Engineer: How does a small helical protein grip a surface where greasy side chains lie among charged ones? That is the problem posed by this site on pyridoxine/pyridoxamine 5'-phosphate oxidase from Leptospira borgpetersenii serovar Hardjo-bovis.

The target sequence is: MNSKISEIRKNYSLSSLDIGDIGDDPISFFQKWFEEAVLSEVLEVNAMTLATATKDGKPNARIVLLKEILEDSFVFYTNYESKKGRELEENPRACLVFFWSELERQVRIEGGVKKVSREESNVYFHSRPRGSQIGAVVSPQSYEIPNRKFLEERFEEFSKLYEGKEVDLPNHWGGYAVHPNRIEFWQGRSSRLHDRIVFEKDTDSSWKKFRVAP

The starting 68-residue minibinder is: QKAPEYTKEEGKEIFEYFFFKKFGRNPTQDQIDYFKKNFSIKGKKLTLSKLLLLIMFVLIDLKEMMNQ

Here is the predicted structure of the unmutated complex.
Amino acid sequence: MNSKISEIRKNYSLSSLDIGDIGDDPISFFQKWFEEAVLSEVLEVNAMTLATATKDGKPNARIVLLKEILEDSFVFYTNYESKKGRELEENPRACLVFFWSELERQVRIEGGVKKVSREESNVYFHSRPRGSQIGAVVSPQSYEIPNRKFLEERFEEFSKLYEGKEVDLPNHWGGYAVHPNRIEFWQGRSSRLHDRIVFEKDTDSSWKKFRVAP
Amino acid sequence: QKAPEYTKEEGKEIFEYFFFKKFGRNPTQDQIDYFKKNFSIKGKKLTLSKLLLLIMFVLIDLKEMMNQ
């Protein structure tokens, strides 16, 4: 038995959500819930819905993977020329949704979006397996392609082309950081009296927290 | 209160646990080295949330690399 993981699990035996216990930093509390979800073996804990909208309000959404939790933001990586990338360029606002059904928990994160630096994107890109790097180069994400064989042939072609060489970070690939101004924690409870605790940034960048009706 | 931090070797122990849960066998030394390389890119010590997020990415990467 892995003694380190057993020690960690003992520390996470409590799971009640209460406004008095939640603290004043919603990112720290998100990290607590994230840890509990991983330790509870929730499937695909870092999968999140990314909601975007055009400037005139046409919504769109898809699943992306959380790659990093920073002191002030949540990071994912993508093709900047994809549909989500074009929408974020036009309207740099997003909502992230985590649903951990095994724990009856949801987290909603609303905020503005900024690109991660090219230097940071480059470090992340080259930390990935080579196949993933080549996949990022060959895929015209969100654009029409004739068939699956098109991708398979391009992948093999570029694998040969880059054999023995470093794959350069594509200009159209990198990270986005979502800087939250509102985070809602939702805990399912019996009798439909669910807990919903909201953190909202004030004009001075501090967080206020309050409960809302289910 | 200051969140606990984990060294690379403590992280390795936790990585081995989750690797076994996902794949039903222990990681090879090459797979451990891949984890350690990615850990080092992040820093000398990591909080639990950062460590667990890193482990999840490393497991996805390793699954892709183990394609038949």

Analyst: It has to cover nonpolar surface while giving nearby polar groups suitable partners. All structures and binding outcomes here are computed, not measured. The binder meets the target mainly through its first and third helices.

Engineer: What happens with the binder mutations p.Phe57His and p.Asp61Glu together? In the third helix, Phe57 rests against target Lys67, while Asp61 pairs with target Arg128 and touches Pro129.

Analyst: The pair is predicted to be helpful, and this becomes the best design so far. His57 and Glu61 keep the same partners. A more polar ring beside lysine may help, as may a longer acid reaching toward arginine, but neither mutation can take the credit alone.

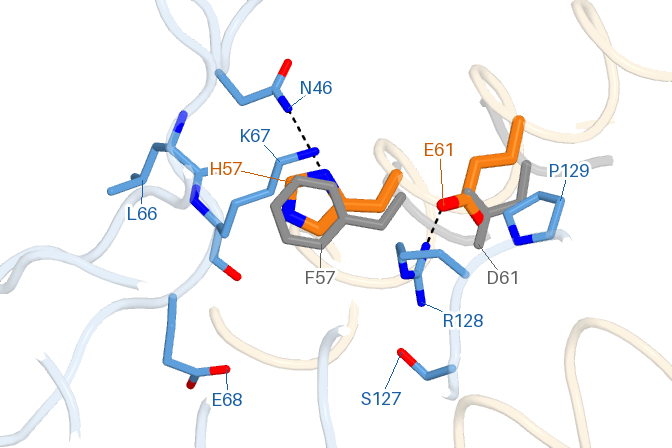
Binder mutations p.Phe57His and p.Asp61Glu near target Lys67, Arg128 and Pro129, with old side chains gray, new ones orange and target residues blue. Here and below, any dashes link polar atoms that lie close in one sampled model; some don't hold up in repeat predictions, and the text doesn't count them.

Engineer: With both carried forward, what about p.Ile14Thr? In the first helix, Ile14 lies against target Lys4 and Ile5.

Analyst: Predicted affinity is lower, so Ile14 stays. Threonine makes no lasting contact with the target, probably because it is too short and polar to cover this patch.

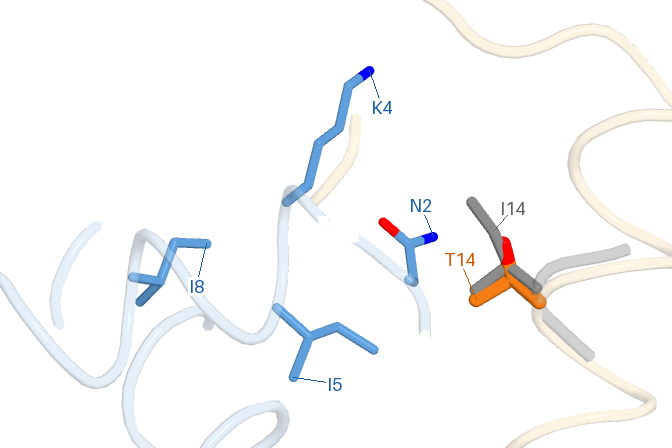
Binder p.Ile14Thr with target Asn2, Lys4, Ile5 and Ile8.

Engineer: And p.Ser49Tyr, in the third helix? Ser49 touches target Gln31 and Glu35, hydrogen-bonding to the former and, through its backbone, to the latter.

Analyst: It is predicted to be harmless but no improvement, and is not kept. The ring adds contact with target Phe34 and Ile69. However, the Gln31 hydrogen bond goes, and binder Lys50 loses its links to target Glu68 and Ile69. The gains and losses may cancel.

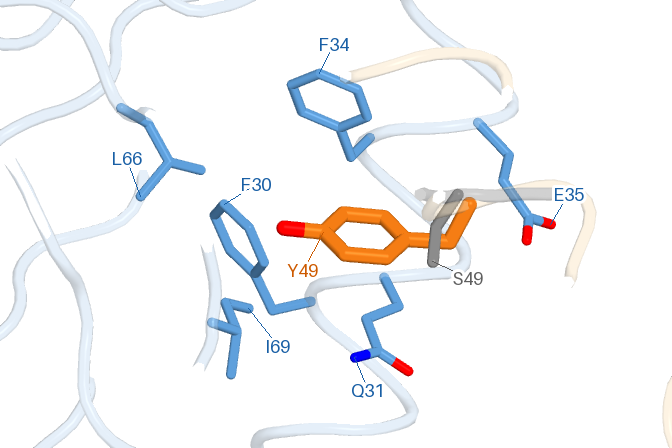
Binder p.Ser49Tyr with target Gln31, Phe34, Glu35 and Ile69.

Engineer: How does the third helix take p.Lys50Tyr with p.Met65Lys? Lys50 has that salt bridge to target Glu68 and a hydrogen bond to the Ile69 backbone, and Met65 touches target Pro129.

Analyst: The calculation disfavors the pair, and both are dropped. Tyr50 still bonds to Ile69 and leans on it, but cannot form the salt bridge. Lys65 loses steady contact with the target. Either loss could be responsible.

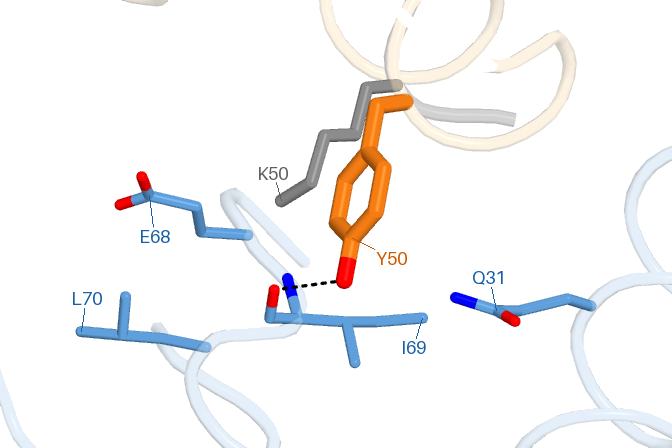
Binder p.Lys50Tyr with target Gln31, Glu68, Ile69 and Leu70.

Engineer: What about p.Lys21Glu with p.Tyr34Phe? Lys21, in the first helix, forms a salt bridge with target Glu41. Tyr34, in the second, only grazes target Ser127, Arg128 and Pro129.

Analyst: This design is predicted to bind more weakly and is set aside. The binder's new Phe34 settles against Pro129, but Glu21 puts a negative charge beside Glu41. Repulsion is a plausible cause, though the two mutations are not separated.

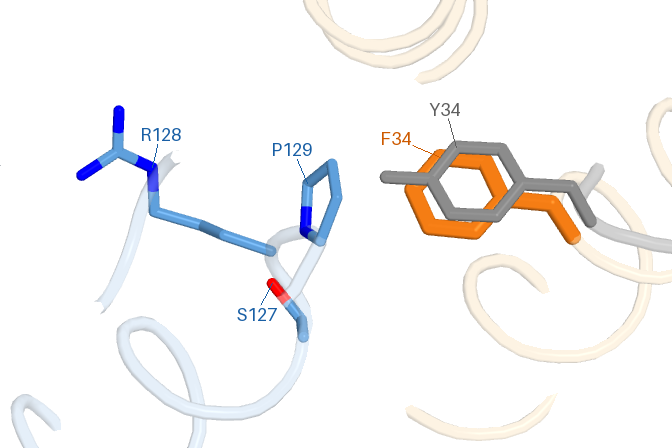
Binder p.Tyr34Phe with target Ser127, Arg128 and Pro129.

Engineer: What does p.His57Gln do? His57 currently lies against target Lys67.

Analyst: Predicted affinity is about the same, so His57 remains. Glutamine keeps the contact and adds a hydrogen bond to Lys67. That bond may only just repay the cost of taking water away from a flexible amide and holding it still.

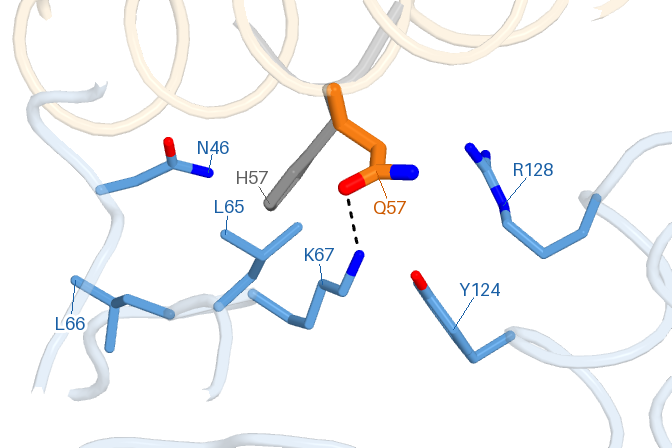
Binder p.His57Gln with target Asn46, Leu65, Leu66 and Lys67.

Engineer: And p.Lys21Arg, where the lysine pairs with target Glu41?

Analyst: The swap is predicted to be harmless, with no gain to carry forward. Arginine forms the same salt bridge, which suggests that either positive side chain serves.

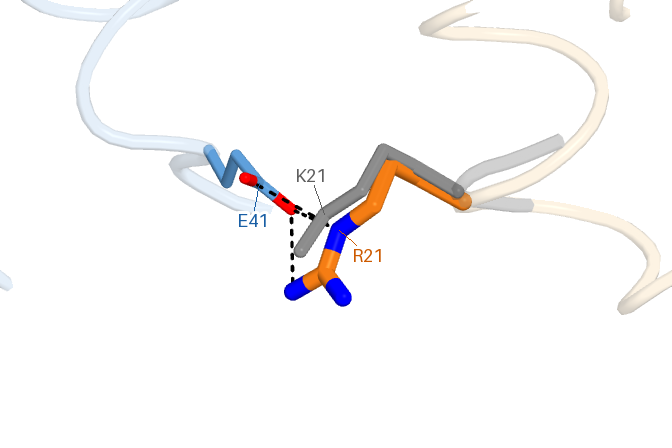
Binder p.Lys21Arg with target Glu41.

Engineer: How about p.Leu53Tyr? From the third helix, Leu53 nestles among target Phe34, Leu66, Lys67 and Glu68.

Analyst: It is predicted to destabilize the complex severely, so Leu53 stays. Tyrosine still touches Phe34 and Leu66, but trades Lys67 and Glu68 for Ile69. Binder Lys50 also loses its salt bridge, and binder Ser49 its hydrogen bond to target Gln31. The long, rigid side chain probably fits this hollow poorly and disturbs its neighbors.

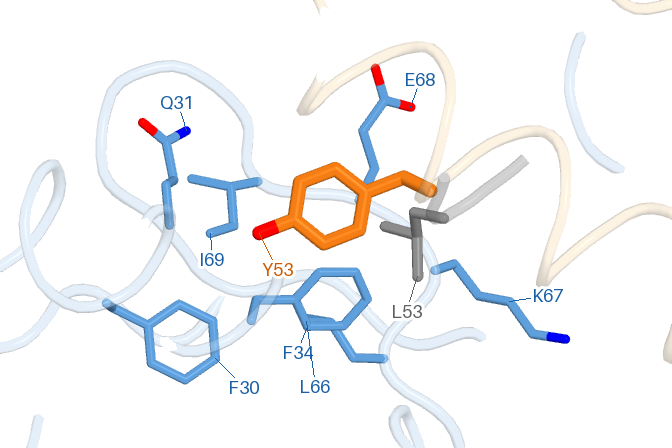
Binder p.Leu53Tyr with target Phe34, Leu66, Lys67, Glu68 and Ile69.

Engineer: Suppose p.Lys21Glu comes with p.Ser49Ala. Lys21 pairs with target Glu41, and Ser49 hydrogen-bonds to target Gln31 and Glu35.

Analyst: That combination is predicted to be harmful and is discarded. Glu21 again faces a like charge. Ala49 keeps its backbone bond to Glu35 and touches Gln31 without bonding to it. Both designs containing Glu21 fare worse, which points toward repulsion without isolating it.

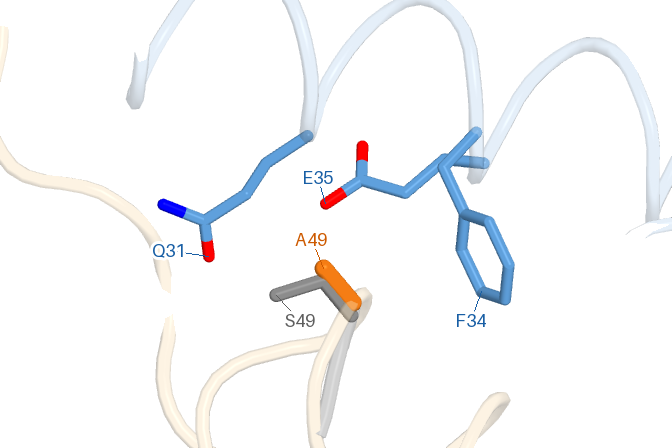
Binder p.Ser49Ala with target Gln31, Phe34 and Glu35.

Engineer: What of p.Glu13Gln, in the first helix? Glu13 hydrogen-bonds through its backbone to target Asn2.

Analyst: The calculation is essentially indifferent, and Glu13 stays. Gln13 makes the same bond, as one would expect when the contact does not depend on the side chain's charge.

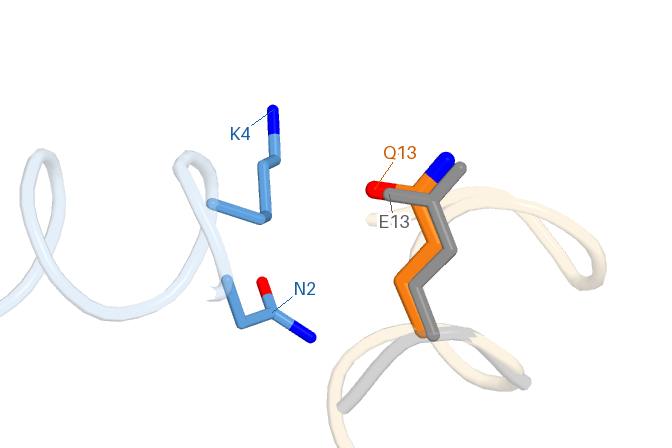
Binder p.Glu13Gln with target Asn2 and Lys4.

Engineer: And p.Glu61Lys? Glu61 forms a salt bridge with target Arg128 and touches Pro129.

Analyst: Predicted affinity is far lower, so Glu61 is retained. Lysine still touches Pro129 but brings a positive charge close to Arg128. Turning attraction into repulsion most likely explains the drop.

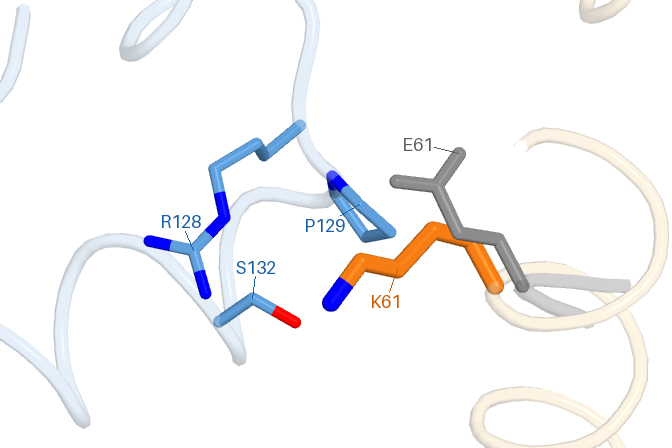
Binder p.Glu61Lys with target Arg128, Pro129 and Ser132.

Engineer: What happens with p.His57Asn? The histidine's partner is still target Lys67.

Analyst: This design is predicted to bind much more tightly and becomes the best design so far. Asn57 stays against Lys67 and hydrogen-bonds to it, to target Asn46 and to the backbone of target Leu66. Glutamine has the same amide but bonded only to Lys67, so the shorter side chain seems to place the group where it can join a network.

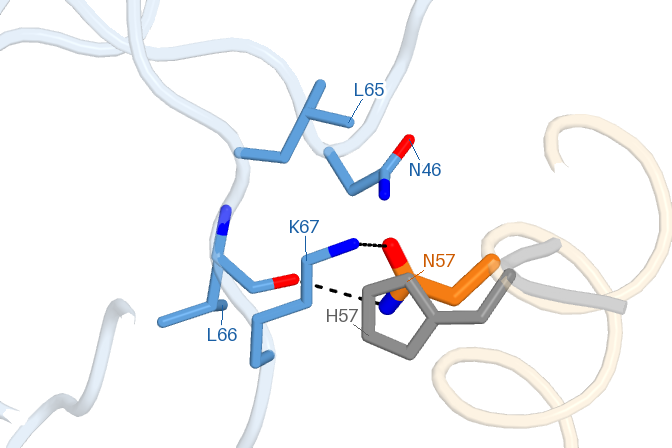
Binder p.His57Asn with target Asn46, Leu65, Leu66 and Lys67.

Engineer: With Asn57 in place, how does p.Lys21Tyr fare? Lys21 still has its salt bridge to target Glu41.

Analyst: The calculation disfavors it, and Lys21 stays. Tyrosine lies against Glu41 but offers no opposite charge. Alongside the arginine and glutamate designs, this suggests that positive charge matters more here than contact alone.

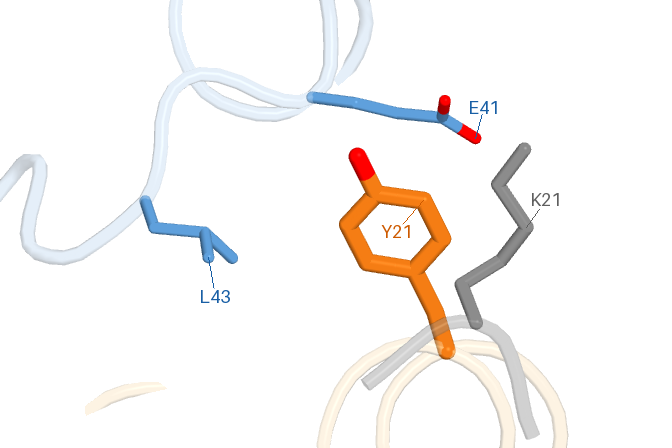
Binder p.Lys21Tyr with target Glu41 and Leu43.

Engineer: What about p.Leu52Glu, in the third helix? Leu52 sits against target Glu35 and Val38.

Analyst: It is predicted to be very harmful and is not kept. Glu52 touches the same residues, but now an acid lies beside Glu35 and against nonpolar Val38. Repulsion and the cost of shielding a charge from water probably both contribute. Farther away, binder Tyr6, Glu13 and Ile14 lose contacts near the target's N-terminus.

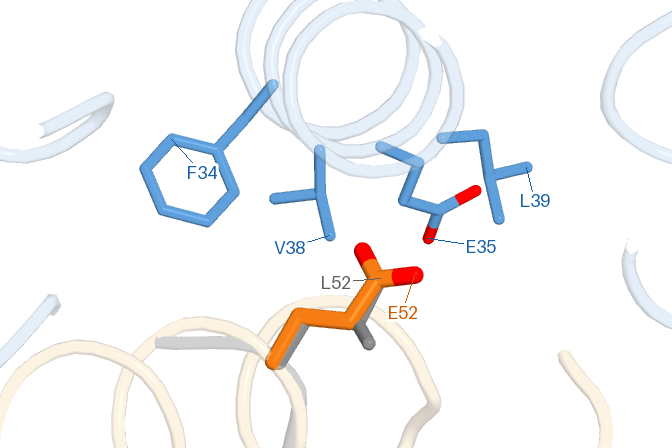
Binder p.Leu52Glu with target Phe34, Glu35, Val38 and Leu39.

Engineer: And p.Ser49Phe? Ser49 still touches and hydrogen-bonds to target Gln31 and Glu35.

Analyst: It is predicted to stabilize the complex, giving a new best design so far. Phe49 keeps the backbone bond to Glu35 and spreads over target Phe30, Gln31, Phe34, Glu35 and Ile69, while binder Lys50 keeps its salt bridge. Covering that nonpolar surface probably outweighs losing the Gln31 hydrogen bond. Tyrosine's hydroxyl may have prevented so good a fit, although that design also had His57, so the comparison is imperfect.

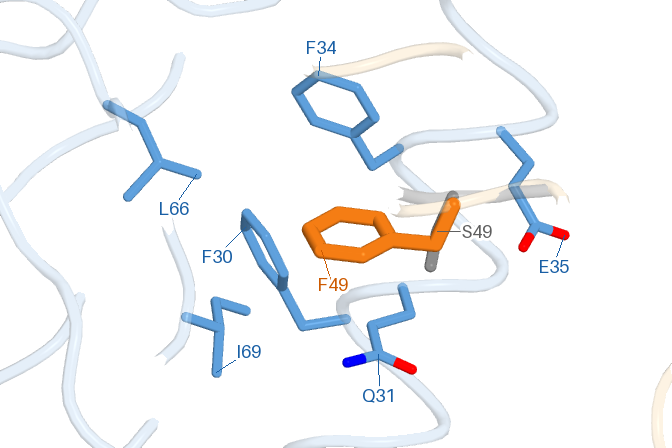
Binder p.Ser49Phe with target Phe30, Gln31, Phe34, Glu35 and Ile69.

Engineer: Which design is best overall?

Analyst: The one carrying p.Ser49Phe, p.Phe57Asn and p.Asp61Glu relative to the start. Its predicted affinity is far higher than the starting design's, and its interface is modelled with confidence.

Its sequence is: QKAPEYTKEEGKEIFEYFFFKKFGRNPTQDQIDYFKKNFSIKGKKLTLFKLLLLIMNVLIELKEMMNQ

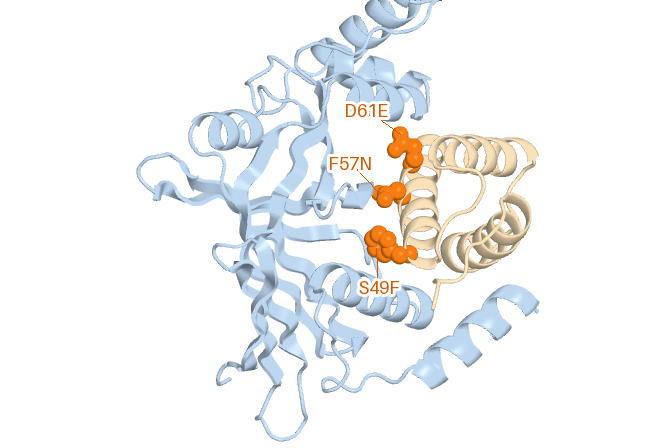
The whole final complex, with the target pale blue, the binder pale orange and side chains that differ from the start shown as orange spheres.

Engineer: So what does this target want from a binder?

Analyst: The predictions favor a well-fitted nonpolar core. That means binder Phe49 against target Phe30, Phe34 and Ile69, binder Leu52 against target Val38, and binder Leu53 beside target Phe34 and Leu66. Binder Ile14 covers a separate patch on the target's N-terminal helix. At binder position 57 they favor asparagine, whose short amide links target Asn46, Lys67 and the Leu66 backbone.

Around that core they favor complementary charges: an acid at binder position 61 for target Arg128, and lysine or arginine at 21 for target Glu41. Binder Lys50 and Met65 look worth keeping, though they were only changed together, while position 13 tolerates losing its charge. The predictions argue against like charges facing each other, an acid at 52, tyrosine at 21 or 53, and a small polar side chain at 14.